Biochemist: The target is a polymerase nucleotidyl transferase domain-containing protein, with this sequence: MTSLVVRKDIDMVTTEQINEVVYRVVENYHPEKIILFGSYAYGIPTEESDLDLLIIKSSALPRHHRGAEVRKYLRGMKLAVDIVVYTNEEVQRWKGVRPAFITTVMEKGKVLYG

The starting design is a 73-residue minibinder: VSEETLENIHEEFVKFVERVIGRRNMRLVYYIRQNLTDLYLELAERAEELSEEEVREEFRKRIEESVREFRSQ

Co-folded model of the target and the binder:
């Protein structure tokens, strides 16, 4: 008997998926650094949790437009990734601002590349 | 306002965003926090020209703008 029971498992990002993301970003985008932050780095991820990545790379684009190129390289992976791209200049400028988002990421994130 | 006051107001709004939004949408929280850091630095250049009320209004406005931007992505 085939009772076709389609179960919705928790759709969590795996280590293998993270490694593939890092590979694609490094090989195509050539970043200075990739840091994992958010629930997969220092929280409790759920099926609704995106993979949160900070990428350090020079760019002439407005900050909120930079992630589109990176997401292009991740096409076909079937996972939700939040991409934040800062330049090294921005990171250095924000350094020391106590409540800055970057301070949390640099203190608690997991460096995946660089 | 002094740089110390500006920094404390910045932190106050970061905590507010985390408290109000944090359980529902961490992507939005991170986006807002990035924008608030930029605002802090912008205001720091002219902090002494601004009252505490004016600084708080700028932070509220930036949060509203950030939510609007996030929804339109």
């Amino acid at each position: 008997m085939t009772s076709l029971v389609v179960r919705k498992d928790i759709d969590m990002v795996t280590t293998e998926q993270i490694n593939e993301v890092v590979y694609r970003v490094v090989e195509n985008y050539h970043p200075e650094k990739i840091i994992l932050f958010g629930s997969y780095a220092y929280g409790i991820p759920t099926e609704e949790s995106d993979l949160d990545l900070l990428i350090i790379k020079s760019s002439a684009l407005p900050r909120h437009h930079r992630g589109a190129e990176v997401r292009k390289y991740l096409r076909g992976m079937k996972l939700a990734v939040d991409i934040v791209v800062y330049t090294n200049e921005e990171v250095q400028r924000w350094k020391g601002v106590r409540p800055a988002f970057i301070t949390t990421v640099m203190e608690k994130g997991k460096v995946l590349y660089g | 306002v002094s740089e110390e006051t500006l920094e404390n107001i910045h932190e106050e709004f970061v905590k507010f965003v985390e408290r109000v939004i944090g359980r529902r949408n961490m992507r939005l929280v991170y986006y807002i926090r990035q924008n608030l850091t930029d605002l802090y630095l912008e205001l720091a250049e002219r902090a002494e020209e601004l009252s505490e009320e004016e600084v708080r209004e700028e932070f509220r406005k930036r949060i509203e703008e950030s939510v609007r931007e996030f929804r339109s992505q």

Structural biologist: All the structures and effects on binding here are computed, not measured by experiment.

Biochemist: With asparagine in place of Arg33, glutamate in place of Gln34 and glycine in place of Glu48, does the binder still hold onto the target as well?

Structural biologist: Yes, it is predicted to hold far better, and this becomes the working design. On helix 2, Glu34 keeps glutamine's hydrogen bond to target Tyr86 and adds a salt bridge to target Arg63. Asn33 hydrogen-bonds to the target backbone at Phe101, where arginine used Pro99, while position 48 stays off the interface. Binder Asp38 gives up its own bridge to Arg63. The new charge pair may help, but these mutations share the credit.

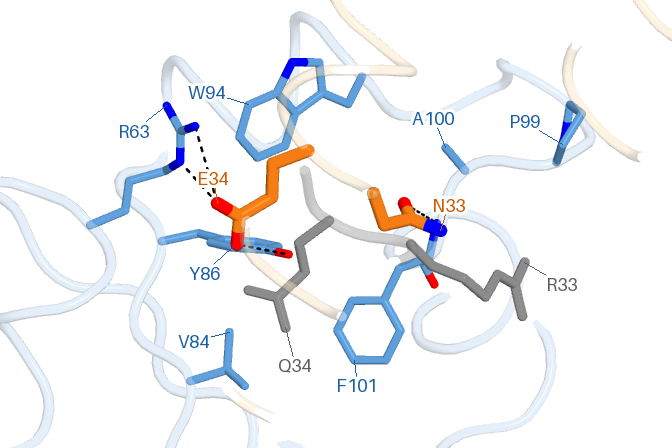
Glutamate in place of Gln34 and asparagine in place of Arg33 near target Arg63, Tyr86 and Phe101, with old side chains gray, new ones orange and target residues blue. These views use one predicted model apiece and draw its polar contacts as dashes; some don't hold up in repeat predictions, and the text doesn't count them.

Biochemist: Is asparagine in place of Asp38 favourable for binding?

Structural biologist: It is predicted to be neutral, so Asp38 stays. The amide still lies against target Trp94 and hydrogen-bonds to it, but cannot form aspartate's salt bridge with target Arg93. That suggests the bridge is dispensable.

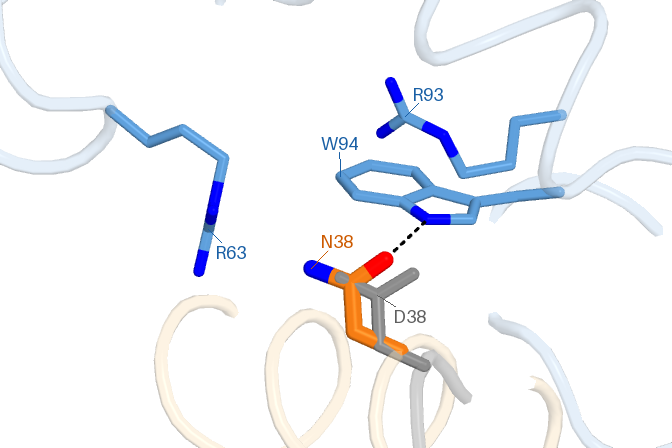
Asparagine in place of Asp38, with target Arg63, Arg93 and Trp94.

Biochemist: Does a variant with aspartate in place of Tyr31 and histidine in place of Phe70 bind more tightly than the working design?

Structural biologist: No, far less tightly in the prediction, and it is dropped. Both original rings, on helices 2 and 3, rest against target His64. The variant cannot be placed reliably on the target, so there are no new contacts to explain the loss.

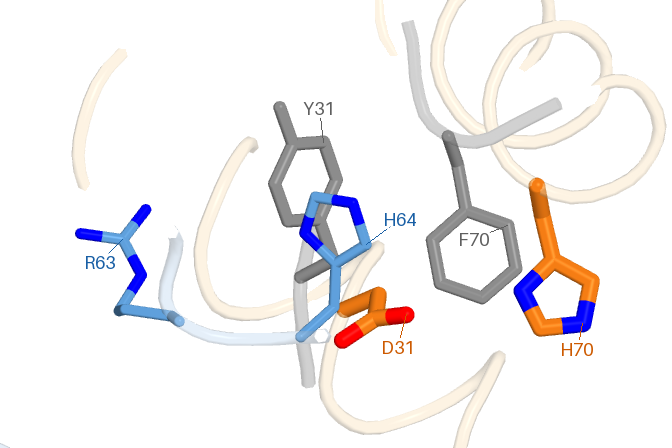
Aspartate in place of Tyr31 and histidine in place of Phe70, with target Arg63 and His64.

Biochemist: Do isoleucine in place of His10, lysine in place of Glu11 and leucine in place of Phe70 leave binding unchanged?

Structural biologist: No, predicted binding goes down, so none is kept. Ile10 still meets target Pro99, and Leu70 still meets target His64. Lys11, on helix 1, loses glutamate's salt bridge to target Arg98 and only grazes Pro99. Reversing that charge is the likeliest cause, though it is not tested alone.

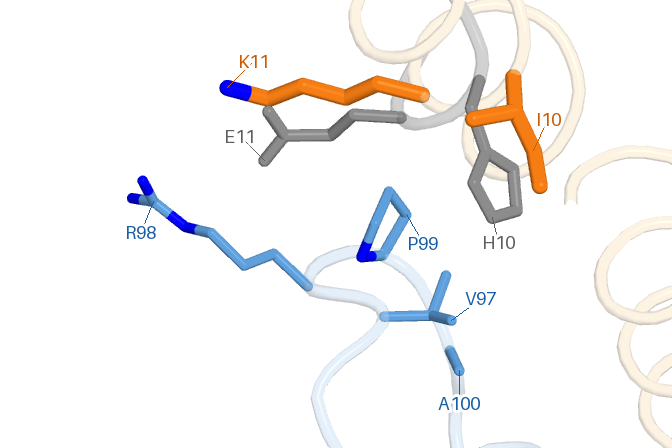
Isoleucine in place of His10 and lysine in place of Glu11, with target Arg98 and Pro99.

Biochemist: How does predicted affinity change with aspartate in place of Thr37?

Structural biologist: It falls sharply, and Thr37 stays. From helix 2, threonine nestles against target Trp94, Val97 and Ala100. Aspartate gains a hydrogen bond to the backbone of target Phe101 but loses Val97. Stripping water from a charged group in such nonpolar surroundings probably costs more than that bond returns.

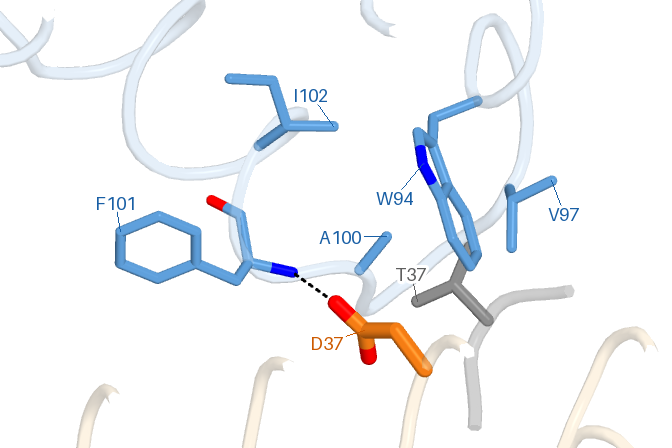
Aspartate in place of Thr37, with target Trp94, Val97, Ala100 and Phe101.

Biochemist: With methionine in place of His10, does the binder hold on as well as before?

Structural biologist: Yes, and better in the model, so Met10 joins the working design. Histidine touches target Pro99, whereas methionine also reaches target Val97, and binder Asn33 now contacts target Ala100. A flexible, nonpolar side chain seems to cover this hydrophobic stretch of loop more fully.

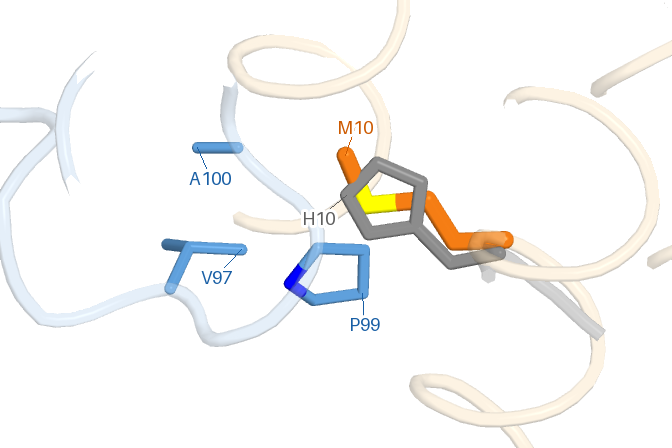
Methionine in place of His10, with target Val97, Pro99 and Ala100.

Biochemist: Is glutamate in place of Met10 a favourable mutation?

Structural biologist: No, it is predicted to be strongly unfavourable, so Met10 remains. No dependable binding arrangement emerges. Since methionine lies on target Val97 and Pro99, I infer that a carboxylate is poorly suited to that nonpolar surface.

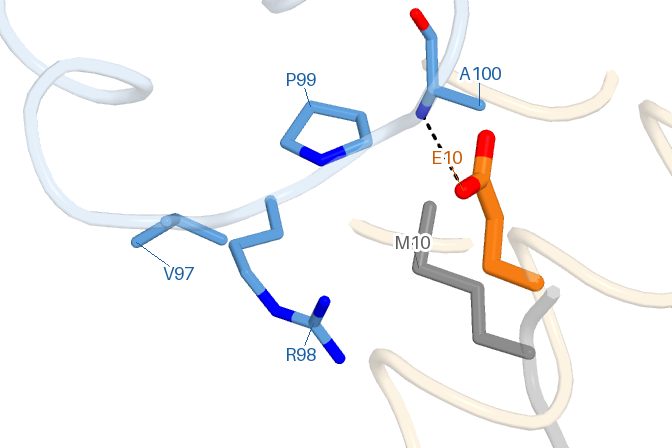
Glutamate in place of Met10, with target Val97, Arg98 and Pro99.

Biochemist: Does isoleucine in place of Leu41 make binding tighter?

Structural biologist: No, modelled binding is about as tight, and Leu41 stays. Either isomer at this helix 2 position sits against target Arg93 and Val97, so the site apparently tolerates moving the branch point.

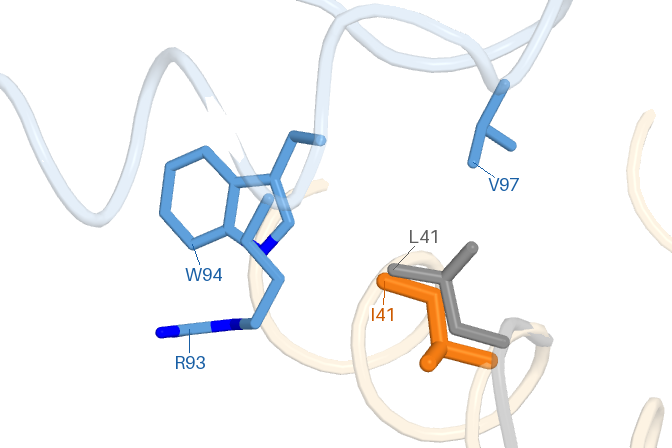
Isoleucine in place of Leu41, with target Arg93, Trp94 and Val97.

Biochemist: Do arginine in place of Tyr30 and arginine in place of Lys61 leave binding unchanged?

Structural biologist: No, predicted binding goes up, and both enter the working design. On helix 2, Tyr30 hydrogen-bonds to target Asp82 and touches target Phe37, Val84 and Phe101. Arg30 gives up Phe37 but forms a salt bridge with Asp82, while its long side chain still meets Val84 and Phe101. Position 61, on helix 3, makes no lasting contact either way, so the new bridge is the more plausible cause, although no variant separates the two mutations.

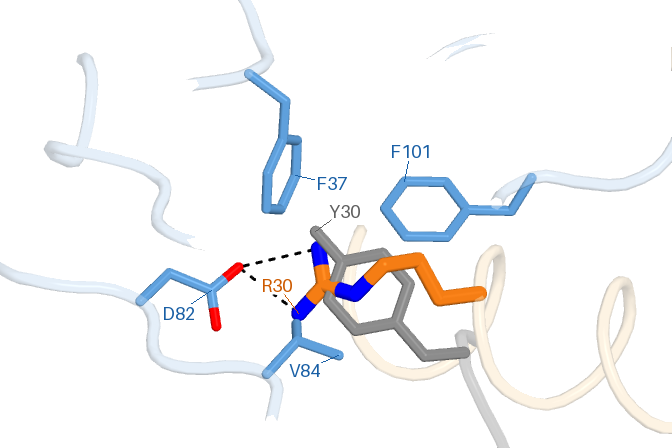
Arginine in place of Tyr30, with target Phe37, Asp82, Val84 and Phe101.

Biochemist: What happens to predicted affinity with arginine in place of Glu7, glycine in place of Arg27 and aspartate in place of Asn33?

Structural biologist: It falls steeply, and the variant is discarded. Glu7, on helix 1, engages both the charge and the backbone of target Arg98. Arg7 hardly reaches it, perhaps through repulsion, and binder Asn8 and Glu11 lose their bonds to it too. Asp33 keeps the hydrogen bond to the target backbone at Phe101 but not at Pro99. Gly27 removes only a faint contact with target Asp82, though glycine can also destabilize a helix. Any of these could contribute.

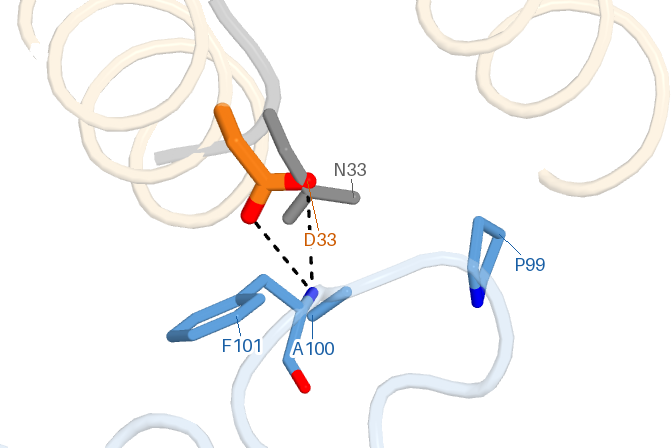
Aspartate in place of Asn33, with target Pro99, Ala100 and Phe101.

Biochemist: Does the binder hold on as well with glutamine in place of Met10, tryptophan in place of Thr37 and lysine in place of Asp38?

Structural biologist: No, it is expected to hold far less well, and none is carried forward. The model finds no trustworthy placement, so I can reason only from the old contacts. Glutamine brings polarity to target Val97 and Pro99, tryptophan may crowd target Trp94 and Ala100, and lysine would face target Arg93 with a like charge.

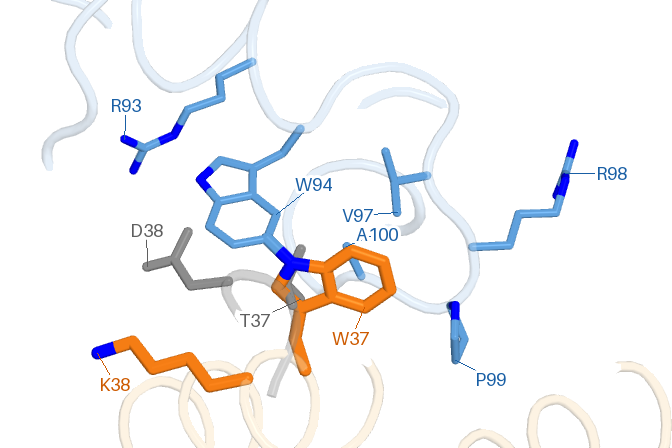
Tryptophan in place of Thr37 and lysine in place of Asp38, with target Arg93, Trp94, Val97 and Ala100.

Biochemist: Would you call methionine in place of Thr37 favourable?

Structural biologist: No, the prediction is strongly unfavourable, and threonine stays. Methionine keeps target Trp94 and Ala100 but loses target Val97, as does binder Met10. Binder Asn33 also loses its hydrogen bond to target Pro99 and its contact with Ala100. Being nonpolar is evidently not enough here, and the longer side chain may push the target loop away from neighbouring binder residues.

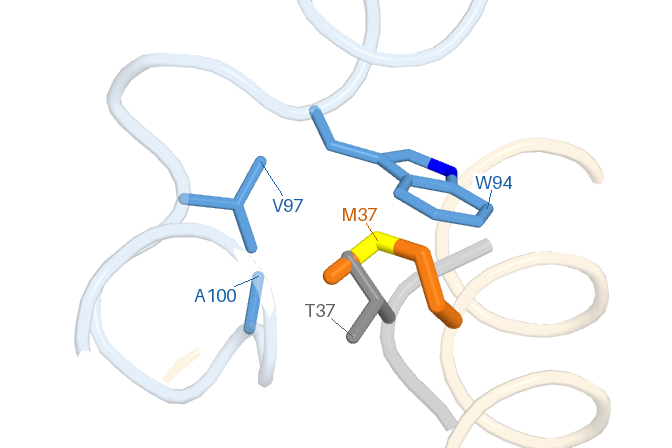
Methionine in place of Thr37, with target Trp94, Val97 and Ala100.

Biochemist: Is binding tighter with aspartate in place of Glu7, glycine in place of Arg23 and arginine in place of Asp38?

Structural biologist: No, it is computed to be far weaker, so the working design stands. Without a reliable model of the complex, the cause stays open. Aspartate shortens the reach toward target Arg98, and arginine puts bulk and positive charge where Asp38 meets target Arg93 and Trp94. Arg23, in a binder loop, has no persistent target contact to lose.

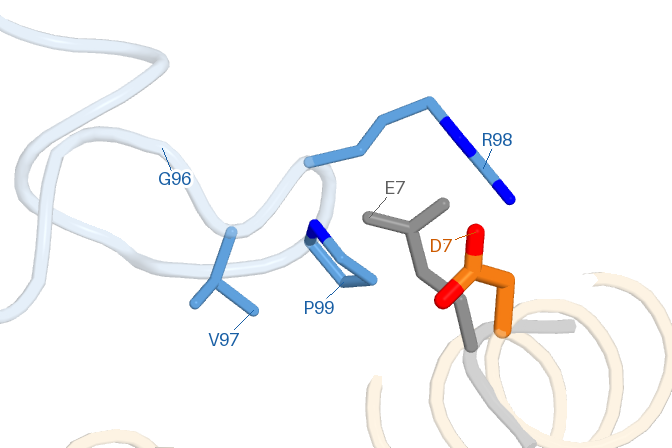
Aspartate in place of Glu7, overlaid on the working design's pose, with target Val97, Arg98 and Pro99.

Biochemist: Does methionine in place of Leu41 leave binding unchanged?

Structural biologist: No, modelled binding goes down, and leucine is retained. Methionine still touches target Arg93 but trades target Val97 for Trp94. Binder Glu34 loses its contact with Trp94 and its salt bridge to target Arg63, which pairs with binder Asp38 instead. Leucine and isoleucine both keep Val97, so a compact, branched side chain may fit with less disturbance.

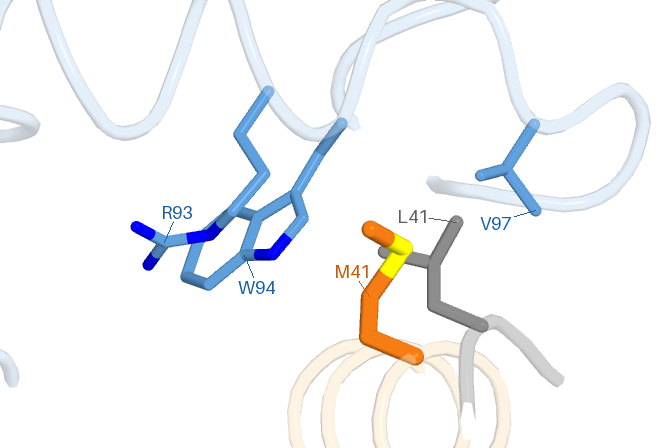
Methionine in place of Leu41, with target Arg93, Trp94 and Val97.

Biochemist: Describe the change in predicted affinity with histidine in place of Met10, glutamine in place of Glu34 and lysine in place of Glu52.

Structural biologist: Predicted affinity falls a long way, and the variant is set aside. The first two mutations restore starting residues. His10 loses target Val97, and Gln34 keeps the hydrogen bond to target Tyr86 without the salt bridge to target Arg63. Binder Glu7 also loosens its grip on target Arg98 and Pro99, while position 52, on helix 3, stays out of contact. This fits Met10 and Glu34 both mattering, without showing how much each contributes.

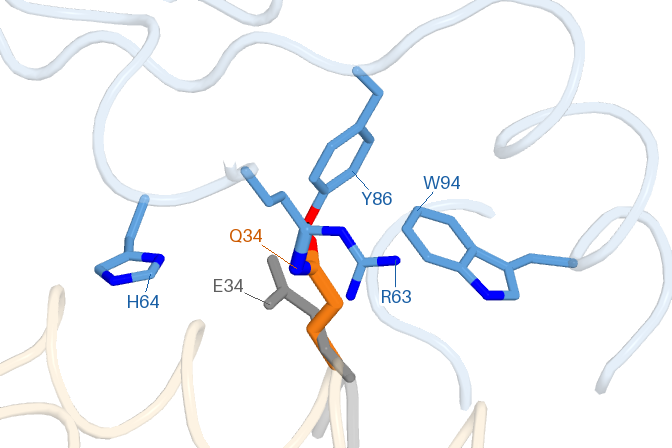
Glutamine in place of Glu34, with target Arg63, Tyr86 and Trp94.

Biochemist: With arginine in place of Tyr31, does the binder still hold on as well?

Structural biologist: Yes, about as well in the prediction, and Tyr31 stays. In the current working design, tyrosine no longer makes a stable contact with the target. Arginine reaches target His64, but that contact seems to add little.

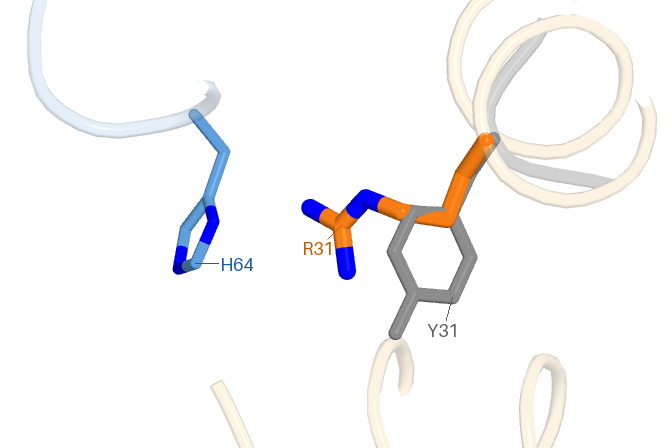
Arginine in place of Tyr31, with target His64.

Biochemist: Is it favourable to combine aspartate in place of Glu7, methionine in place of Arg30 and tryptophan in place of Tyr31?

Structural biologist: No, that is modelled as strongly unfavourable and is not kept. Asp7 retains the salt bridge to target Arg98 but loses glutamate's backbone hydrogen bond and close packing. Met30 lies against target Phe37, Val84 and Phe101 but cannot pair with target Asp82. Trp31 picks up target His64, while binder Asn33 loses its bond to target Pro99. The lost polar contacts probably outweigh the added packing.

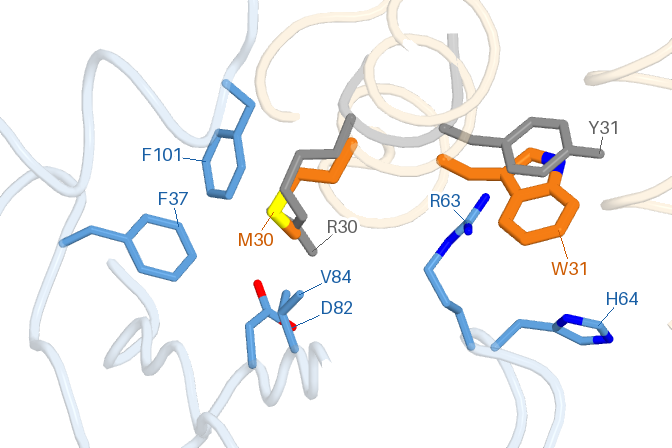
Methionine in place of Arg30 and tryptophan in place of Tyr31, with target Phe37, His64, Asp82, Val84 and Phe101.

Biochemist: Does isoleucine in place of Tyr31 give tighter binding than the working design?

Structural biologist: No, expected binding is about the same, so tyrosine remains. Neither side chain engages the target consistently, which suggests that this design does not depend on an aromatic ring there.

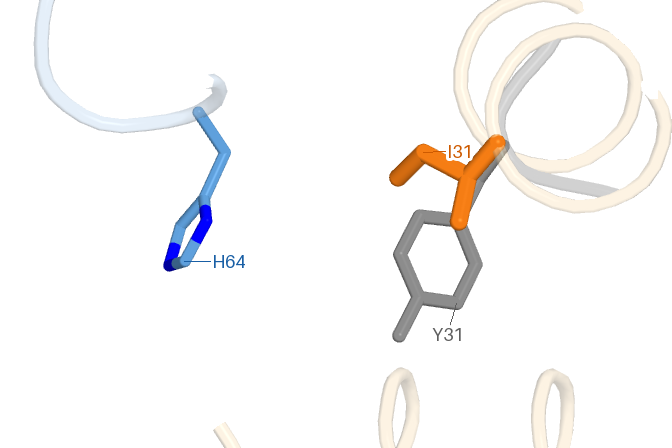
Isoleucine in place of Tyr31, with target His64.

Biochemist: Do isoleucine in place of Glu7, arginine in place of Asn33 and glutamine in place of Glu34 leave binding unchanged?

Structural biologist: No, predicted binding goes down greatly, and the variant is dropped. Ile7 lies along target Val97, Arg98 and Pro99 without glutamate's polar bonds, and Gln34 keeps target Tyr86 but loses Arg63 and Trp94. Arg33 hydrogen-bonds to target Thr104 and the backbone of Pro99 and Ala100, and binder Asp38 switches from target Arg93 to Arg63. These new contacts apparently cannot make up for what the two glutamates provide.

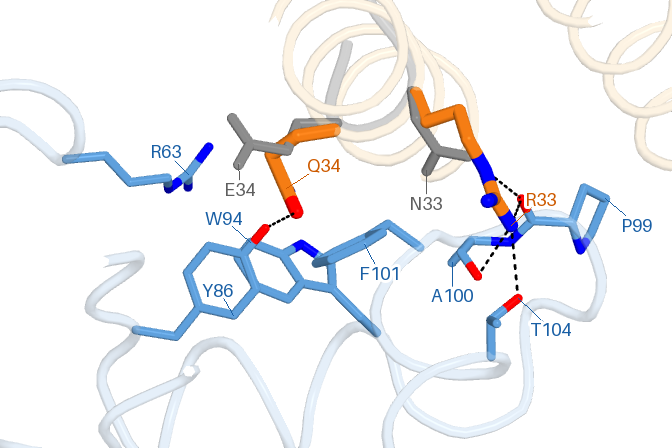
Arginine in place of Asn33 and glutamine in place of Glu34, with target Arg63, Tyr86, Pro99, Ala100 and Thr104.

Biochemist: Which design comes out best overall?

Structural biologist: The working design with Met10, Arg30, Asn33, Glu34, Gly48 and Arg61, which has a confidently modelled interface and is predicted to bind far better than the start: VSEETLENIMEEFVKFVERVIGRRNMRLVRYINENLTDLYLELAERAGELSEEEVREEFRRRIEESVREFRSQ

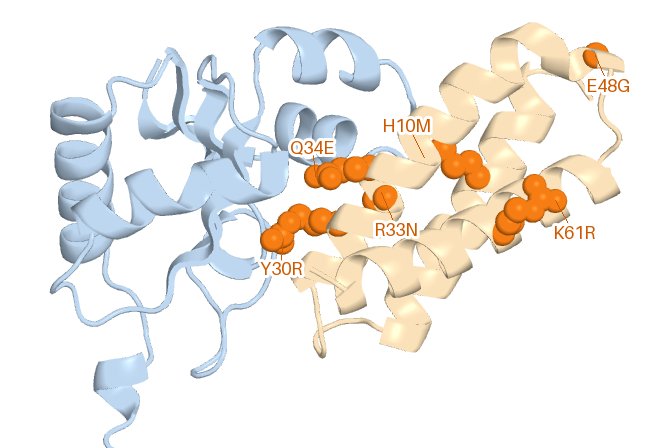
The whole final complex, with the target pale blue, the binder pale orange and side chains that differ from the start as orange spheres.

Biochemist: So what does this target want from a binder?

Structural biologist: The predictions favour nonpolar cover for the target loop around Val97 and Pro99, with complementary charges nearby. On binder helix 1, that means Met10 on the hydrophobic patch, and Glu7, Asn8 and Glu11 bonding to target Arg98.

On helix 2, they favour Arg30 opposite target Asp82, Asn33 bonding to the loop's backbone, and Glu34 meeting target Arg63 and Tyr86. The support for these choices, as for the helix 1 glutamates, comes from combined mutations. Single mutations point to small, uncharged threonine at binder position 37, aspartate or asparagine at 38 to hydrogen-bond with target Trp94, and leucine or isoleucine at 41, which joins binder Tyr40 against target Val97. Binder position 31 accepts tyrosine, arginine or isoleucine.

The predictions argue against a carboxylate at binder position 10 or 37, and against methionine at 37 or 41. Less directly, they also warn against positive charges facing target Arg98 or Arg93, and against trading away the salt bridges of Arg30 and Glu34 for other contacts.